Sixteen-odd contacts and one patch of surface: a nanobody against a PIN domain

The target is a PIN domain-containing protein from Salinibacter, and the chemical problem is a mixed surface. Oily side chains (I40, L42, V78, V125, V126) lie close to charged ones (R37, D84, R103, E143), with small polar residues such as S76 and S82 between them. A binder must cover the oil without stranding charge or crowding the gaps. All the structures and all the effects on binding described here were computed by modelling; none was measured.

Target sequence: MSTGSDTYVLDTNVFVGYVRDTSYSRHIDQQHAPLERNNIALVSAVTKGELHSLAYQFDWGTRKKEELQYKLDSVSVVPLQSGDLIGHYAEIDAYSQNALPGREMDESDRNMGKNDVWIAATASVVGATLITTDDDFDHLDGEFLNRIYVDPDAEYDL

The binder is a nanobody, numbered sequentially along the chain shown, not by an antibody scheme.

Starting binder sequence: QVQLQESGGGLVQAGGSLRLSCAAAGRTSRIAGNGWFRQAPGKEREFVGTMFPFIPLTYYADSVKGRFIISRDNAKNTVYLQMNSLKPEDTAVYYCAAIALDGSRPPRSLYWGQGTQVTVSS

Backbone model:
């Protein structure tokens, strides 16, 4: 239930969508408005690293890099140094590999990317909703976090 | 499984200060976030601020930034809202809220206090 203020974790591709002004980022804004001042938008420190790497890989010019920095200034970056975050990481990773005692999945092991495990742990430790374009988090939905999945290839009625 | 009780509301002159308390009872070790909200008559509930016990981040609405301070006393399981430089437009019922990771499905539950009235006279 919305309280007029919600807390979101944005994965890397969602944030890229905002920098590129994609149809799926506009859809996310229409439905959830995670960057509105009454909401709280968080990213993991790993997402910040991935975004800067993508800027090199895509050979972004000065204007696009300035837009990236402007968007990063509108979110809070969660550092990896919290002991509680590490505990959530360990449980999510072990759960995904069917190695968490008493919490075995009724499906095959998931070999998540390690940055994705950090992103999931960030959402878990703060009780935030994860907004993602990636289905690699679906086994965690309702178990460690709440998830909003957005198909980046869908056509949206904007 | 988490019960919240606000206290500290009352009548105060403009420019004054007031400190609200939100005492938490029950399974408080699983609280992942604490928030303050307010609702003036005839208006929708408005976000005031949020803190997260386990990460070093605190957020405030623009309307209160620089005047209101959220803090937590872990030993007492109590969250505070220090309200300074109060204005008549701060008049509202103030609610504390908590997000708890209590193993329910979905894996978080939102809890509210009953509210405390703050009235700022001009």
């Amino acid at each position: 239930m919305s309280t007029g203020s919600d807390t979101y974790v944005l994965d890397t591709n969602v944030f890229v969508g905002y920098v590129r002004d994609t149809s799926y980022s506009r859809h996310i804004d229409q439905q959830h408005a995670p960057l509105e001042r009454n909401n709280i938008a968080l990213v993991s420190a790993v997402t910040k690293g991935e975004l800067h790497s993508l800027a090199y890989q895509f050979d972004w010019g000065t204007r696009k890099k300035e837009e990236l920095q402007y968007k990063l200034d509108s979110v809070s970056v969660v550092p990896l140094q919290s002991g509680d975050l590490i505990g959530h990481y360990a449980e999510i990773d072990a759960y995904s590999q069917n190695a968490l005692p008493g919490r075995e999945m009724d499906e095959s092991d998931r070999n998540m990317g390690k940055n994705d495990v950090w992103i999931a742990a960030t959402a878990s430790v703060v009780g935030a909703t994860l907004i993602t374009t990636d289905d690699d988090f679906d086994h965690l939905d309702g178990e460690f976090l709440n998830r909003i999945y957005v198909d980046p290839d869908a056509e949206y009625d904007l | 499984q988490v019960q919240l009780q606000e206290s500290g509301g009352g009548l105060v002159q403009a420019g004054g200060s007031l400190r609200l308390s939100c005492a938490a009872a029950g399974r408080t070790s699983r609280i992942a976030g604490n928030g303050w909200f307010r609702q003036a008559p005839g208006k929708e509930r408005e976000f005031v601020g949020t803190m997260f016990p386990f990460i070093p981040l605190t957020y405030y609405a623009d309307s209160v930034k620089g005047r209101f301070i959220i803090s937590r006393d872990n030993a007492k399981n109590t969250v505070y809202l220090q309200m300074n430089s109060l204005k008549p437009e701060d008049t509202a019922v103030y609610y504390c809220a908590a997000i708890a990771l209590d193993g329910s499905r979905p894996p978080r539950s939102l809890y509210w206090g009953q509210g405390t009235q703050v009235t700022v006279s001009s």

In the starting model, the binder's second loop (CDR2) did much of the oily work: F52 lay on T7, I40 and V126, and I55 on V78 and V126. In the third loop (CDR3), P107 covered G142 to L145, while R105 paired with E143 and R108 bonded to the backbone of G127. Each variant below was built on the parent, meaning the best design so far.

1. We begin in the first loop (CDR1) with A32L, which was predicted to weaken binding, so the parent stayed. A32 is a small binder residue that rested against the target's V126. The model could not place L32 reliably, so its contacts cannot explain the result. One plausible reading is that the space beside V126 suits a small side chain better than a bulky one.

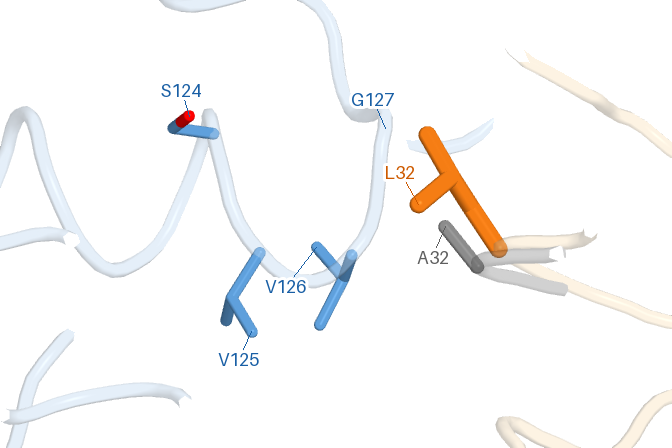
Close-up of A32L, old side chain gray and new one orange, with target residues S124, V125, V126 and G127 in blue. In every panel, a dashed line is a polar contact in that particular model; the description keeps to bonds found in a majority of the models.

2. F54A, in CDR2, left predicted binding about the same, and the parent was kept. F54 touched D84 and V125, and its backbone hydrogen-bonded to S82. A54 kept the backbone bond and the D84 contact but lost V125. Because that bond does not depend on the side chain, its survival may help explain why so large a trim cost so little here.

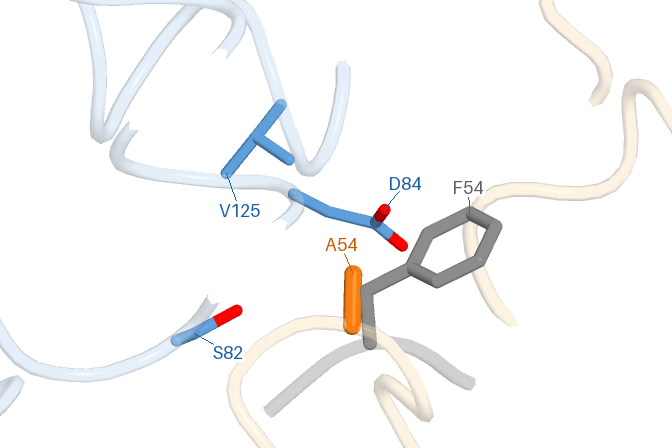
Close-up of F54A beside target residues S82, D84 and V125.

3. Next came a CDR3 pair, R105G+P107K, and the modelled interface deteriorated; the parent stood. R105 had formed a salt bridge with E143, although it also sat near the like-charged R103. P107 had covered G142, E143, F144 and L145. Neither replacement was placed reliably. Losing an ion pair and a nonpolar surface together could account for the drop, but the pair cannot say which loss mattered more.

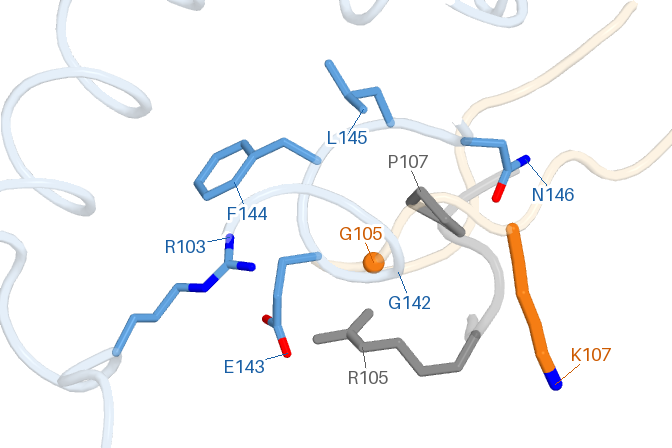
Close-up of R105G and P107K near target residues R103, G142, E143, F144, L145 and N146.

4. S104R+L110Y, also in CDR3, gave far stronger predicted binding and became the new parent. Neither S104 nor L110 had held a lasting contact. R104 now formed a salt bridge with E91, hydrogen-bonded to H88 and lay against F144, while Y110 reached T3. Nearby, P106 took over contacts with G142, E143 and F144 that P107 had made. The new pairing of opposite charges probably helped, though the two substitutions were never separated.

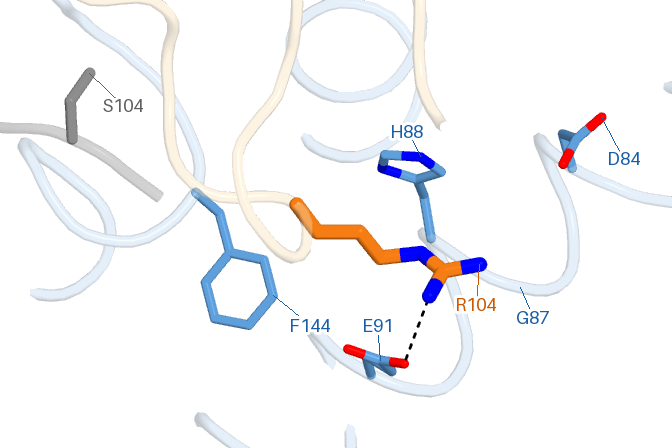
Close-up of S104R, with the old binder laid onto the new pose, near target residues D84, H88, E91 and F144.

5. A32F+F54Y was predicted to weaken binding severely, and the parent carried on. A32 had rested on V126, and F54 on D84 and V125. Neither new aromatic ring was positioned with confidence, so the contacts leave the result open. The bulk of F32 is a reasonable suspect, since L32 had also fared poorly at that position, but Y54 may have contributed.

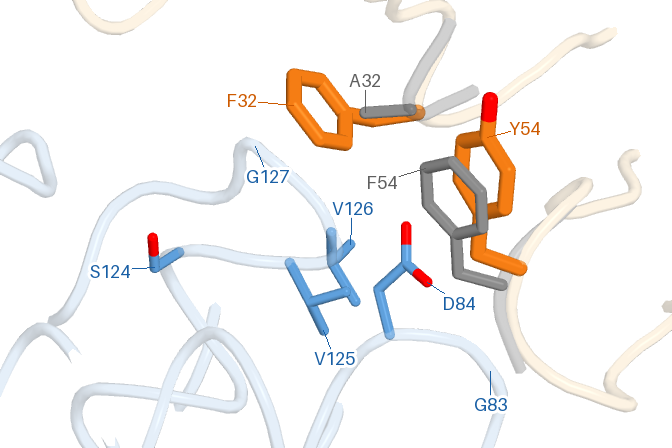
Close-up of A32F and F54Y around target residues D84, V125, V126 and G127.

6. With R30A+R104H, predicted binding hardly moved, and the parent was retained. In CDR1, R30 had hydrogen-bonded to H88, and A30 made no lasting contact. In CDR3, H104 kept hydrogen bonds to H88 and E91 and still touched F144, but the salt bridge with E91 was gone. Histidine is polar enough to preserve much of arginine's bonding, which may be why the pair broke even.

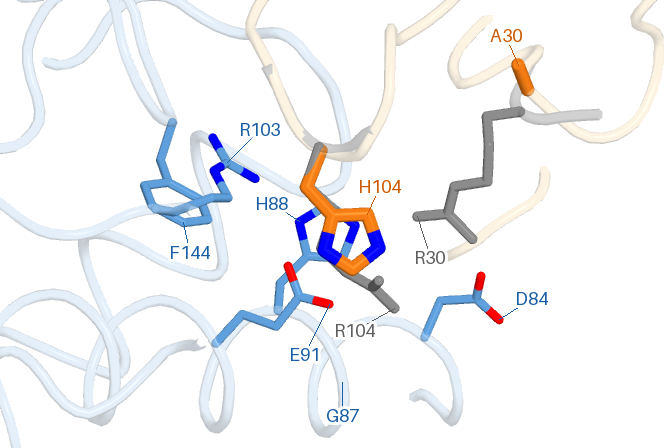
Close-up of R30A and R104H near target residues D84, H88, E91 and F144.

7. Two trims in CDR2, T50A+I55V, improved the modelled interface, and both were carried into the new parent. T50 had lain against I40, and A50 only grazed it. V55 kept I55's contacts with V78 and V126 and added V125. Elsewhere, E46 formed a salt bridge with R37, and F47 paired backbone to backbone with the same residue. Valine is smaller but still oily, which probably suits this valine-lined patch; T50A's own share is unknown.

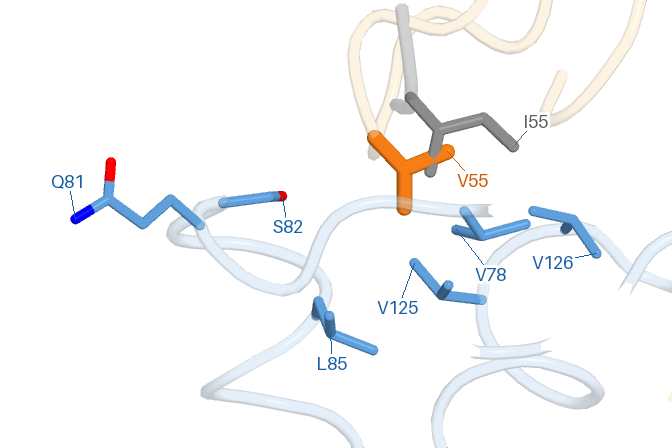
Close-up of I55V with target residues V78, L85, V125 and V126.

8. F54A+L101A made predicted binding much weaker, and the parent held. A54 kept its backbone bond to S82 and its contact with D84. L101, in CDR3, had made only light contact with H88, S124, V125 and G127, and A101 made none that lasted. R30 also lost its salt bridge with D84 and its bond to H88. Reduced oily surface may be part of the story, but those light contacts alone hardly explain so large a fall.

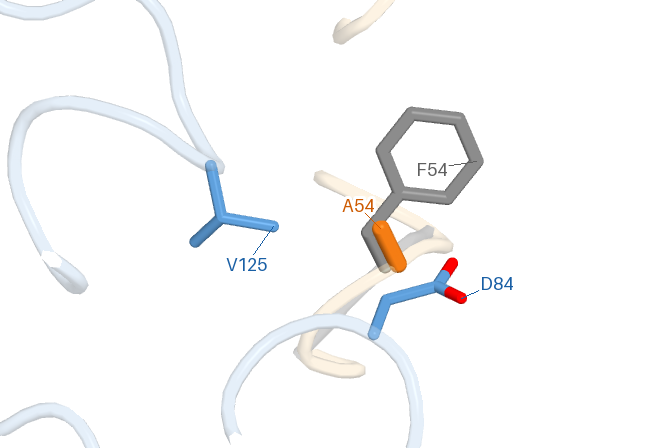
Close-up of F54A near target residues D84 and V125.

9. A50T+F54A, which restored the original threonine at position 50, was predicted to weaken binding; the parent remained. T50 regained its contact with I40, and A54 kept S82 and D84. But E46 no longer lay against R37, F47 lost its backbone pairing there, and F52 let go of L42. So recovering the I40 contact did not rescue the pair. The bulkier threonine may disturb its neighbors, though F54A is an equally open suspect.

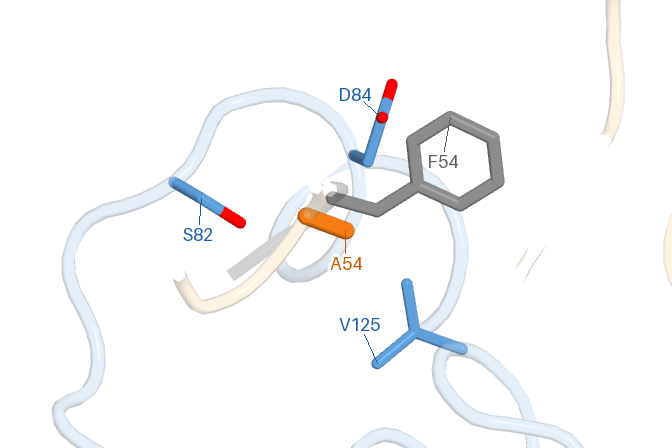
Close-up of F54A near target residues S82, D84 and V125.

10. A32L+F54A also gave weaker predicted binding, leaving the parent in place. This time L32 was clearly placed and still touched V126, so a missing contact there is not the explanation. A54 paired backbone to backbone with D84 instead of bonding to S82. R30 lost both D84 and H88, and F52 lost T7. The extra size of leucine may have cost more than its contact returned, but the pair does not isolate it.

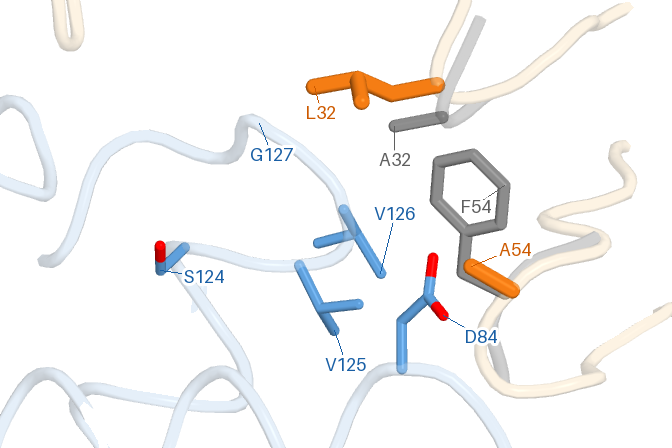
Close-up of A32L and F54A near target residues D84, V125, V126 and G127.

11. R30S+F54A caused a large predicted loss of binding, and the parent was unchanged. R30 had formed a salt bridge with D84 and a hydrogen bond to H88; S30 kept neither. A54 held on to S82 and D84, while E46 and F47 gave up their links to R37. Serine has no charge with which to answer D84, a likely contributor, but again two substitutions moved together.

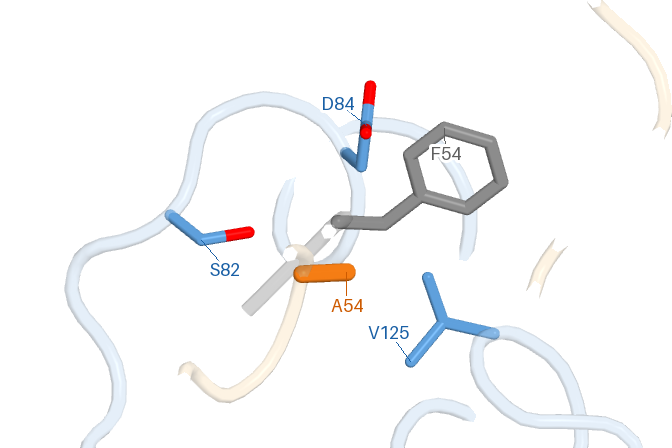
Close-up of F54A beside target residues S82, D84 and V125.

12. Y59Q, a single substitution in CDR2, strengthened predicted binding and was adopted into the parent. Y59 had lain against I40 and S76. Q59 gave up I40 but hydrogen-bonded to S76, and R45 gained a bond to S5. There were costs: R30 lost D84 and H88, and R104 came close to the like-charged R103. A polar amide beside a serine is a sensible match, and it probably contributed to the gain.

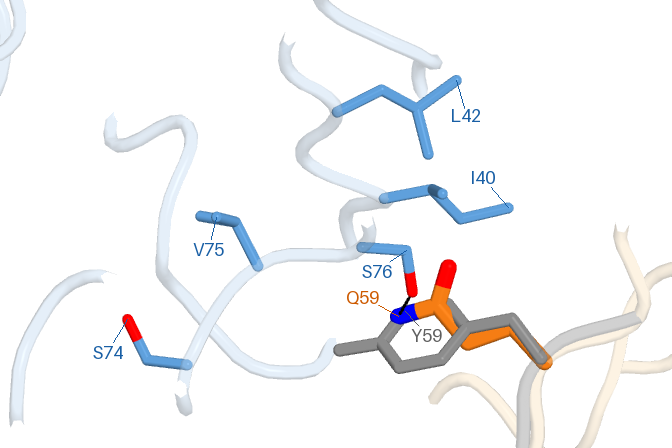
Close-up of Y59Q near target residues I40, L42 and S76.

13. Q59Y+P107K, the first a return to tyrosine, sharply weakened predicted binding, so the parent stood. Y59 recovered I40 but lost the hydrogen bond to S76. P107 had covered G142, F144, L145 and N146, and K107 held none of them. A long charged chain is a poor substitute for proline's compact nonpolar surface, a likely part of the damage, though Q59Y may have added to it.

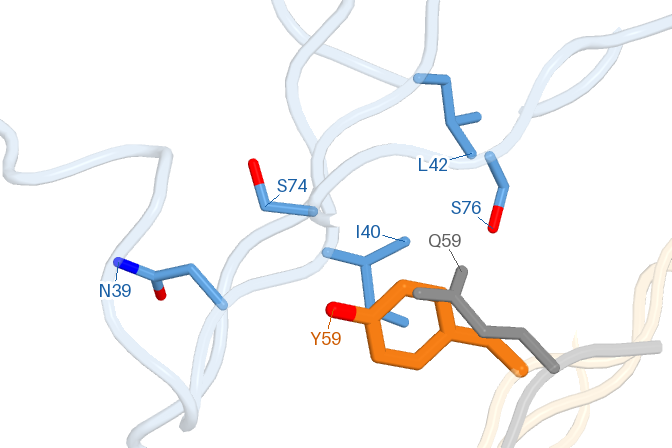
Close-up of Q59Y near target residues N39, I40, L42 and S76.

14. F54A came back alone, and in this parent it weakened predicted binding; the parent was kept. As in the starting design, A54 retained the backbone bond to S82 and the D84 contact but lost V125. Now V55 also lost V126, and P56 lost P79. The missing aromatic surface probably matters more in this background, where neighboring oily contacts went with it.

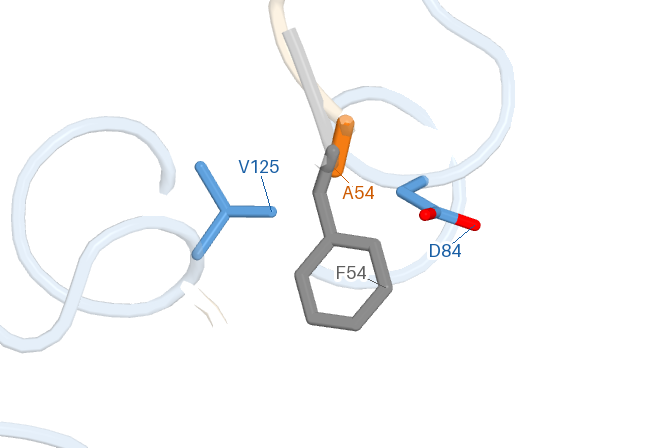
Close-up of F54A near target residues D84 and V125.

15. F54A+I99L made the modelled interface deteriorate badly, and the parent stayed. L99, in CDR3, touched G127 just as I99 had, so that contact explains nothing. Elsewhere, R45 lost S5, E46 lost R37 and V55 lost V126. F54A alone had cost less in this same parent, so I99L probably added harm, perhaps because leucine's different shape fits less well.

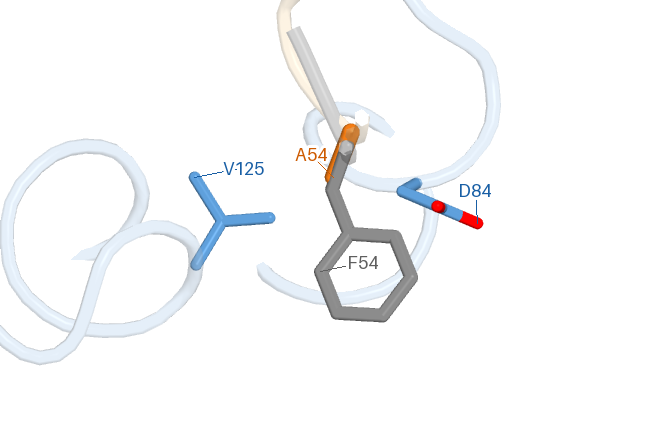
Close-up of F54A near target residues D84 and V125.

16. P56D+Q59Y left predicted binding about level, and the parent was not replaced. D56 lost P56's contact with P79. Y59 again exchanged the S76 hydrogen bond for contact with I40, while R30 recovered its salt bridge with D84. Gains and losses may simply have balanced; the pair cannot show what either substitution did alone.

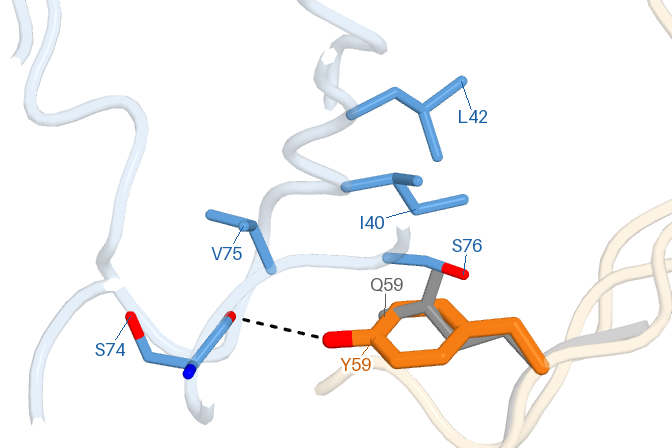
Close-up of Q59Y near target residues I40, L42 and S76.

The best design was therefore the parent set by Y59Q. It carries T50A, I55V, Y59Q, S104R and L110Y, and its predicted binding is far stronger than that of the start.

Final binder sequence: QVQLQESGGGLVQAGGSLRLSCAAAGRTSRIAGNGWFRQAPGKEREFVGAMFPFVPLTQYADSVKGRFIISRDNAKNTVYLQMNSLKPEDTAVYYCAAIALDGRRPPRSYYWGQGTQVTVSS

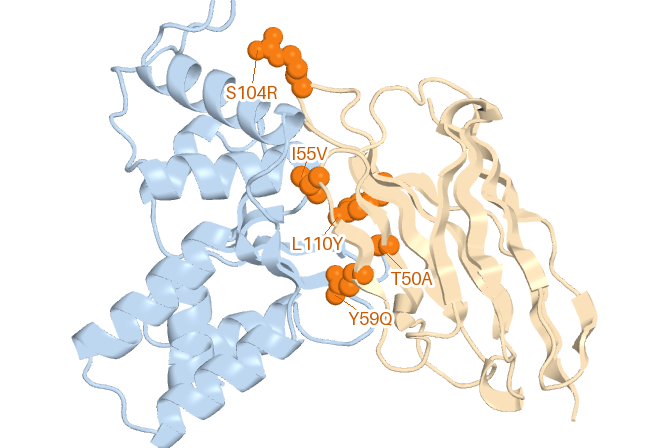
The whole final complex, target pale blue and binder pale orange, with side chains that differ from the start as orange spheres.

What does this target want from a binder? The predictions favor compact oily side chains in the middle: A32 against V126, and V55 against V78 and V126, with F52 spanning T7, L42 and V126. Larger residues at position 32 lost every time, once on their own. F54 is worth keeping in the final background, although removing it cost nothing noticeable at the start.

At the edges, the predictions favor matched polarity. Q59 suits S76, though reverting it alongside P56D made little difference. E46 pairs with R37, and R108 answers D6 while bonding to G127's backbone and to T129. Y110 bonds to D6 and to T7's backbone. R104 arrived with Y110 in the largest single gain, but in the final model it sits near R103 rather than pairing with E91, so its lasting value is uncertain.

In CDR3, P107 should stay nonpolar over G142, F144, L145 and N146, since both pairs containing P107K lost. I99 and L101 also look better left alone, on evidence from pairs only. What to avoid, then, is bulk beside V126, a lysine at position 107, and trust in any one contact: several variants kept theirs and were still predicted to bind less well.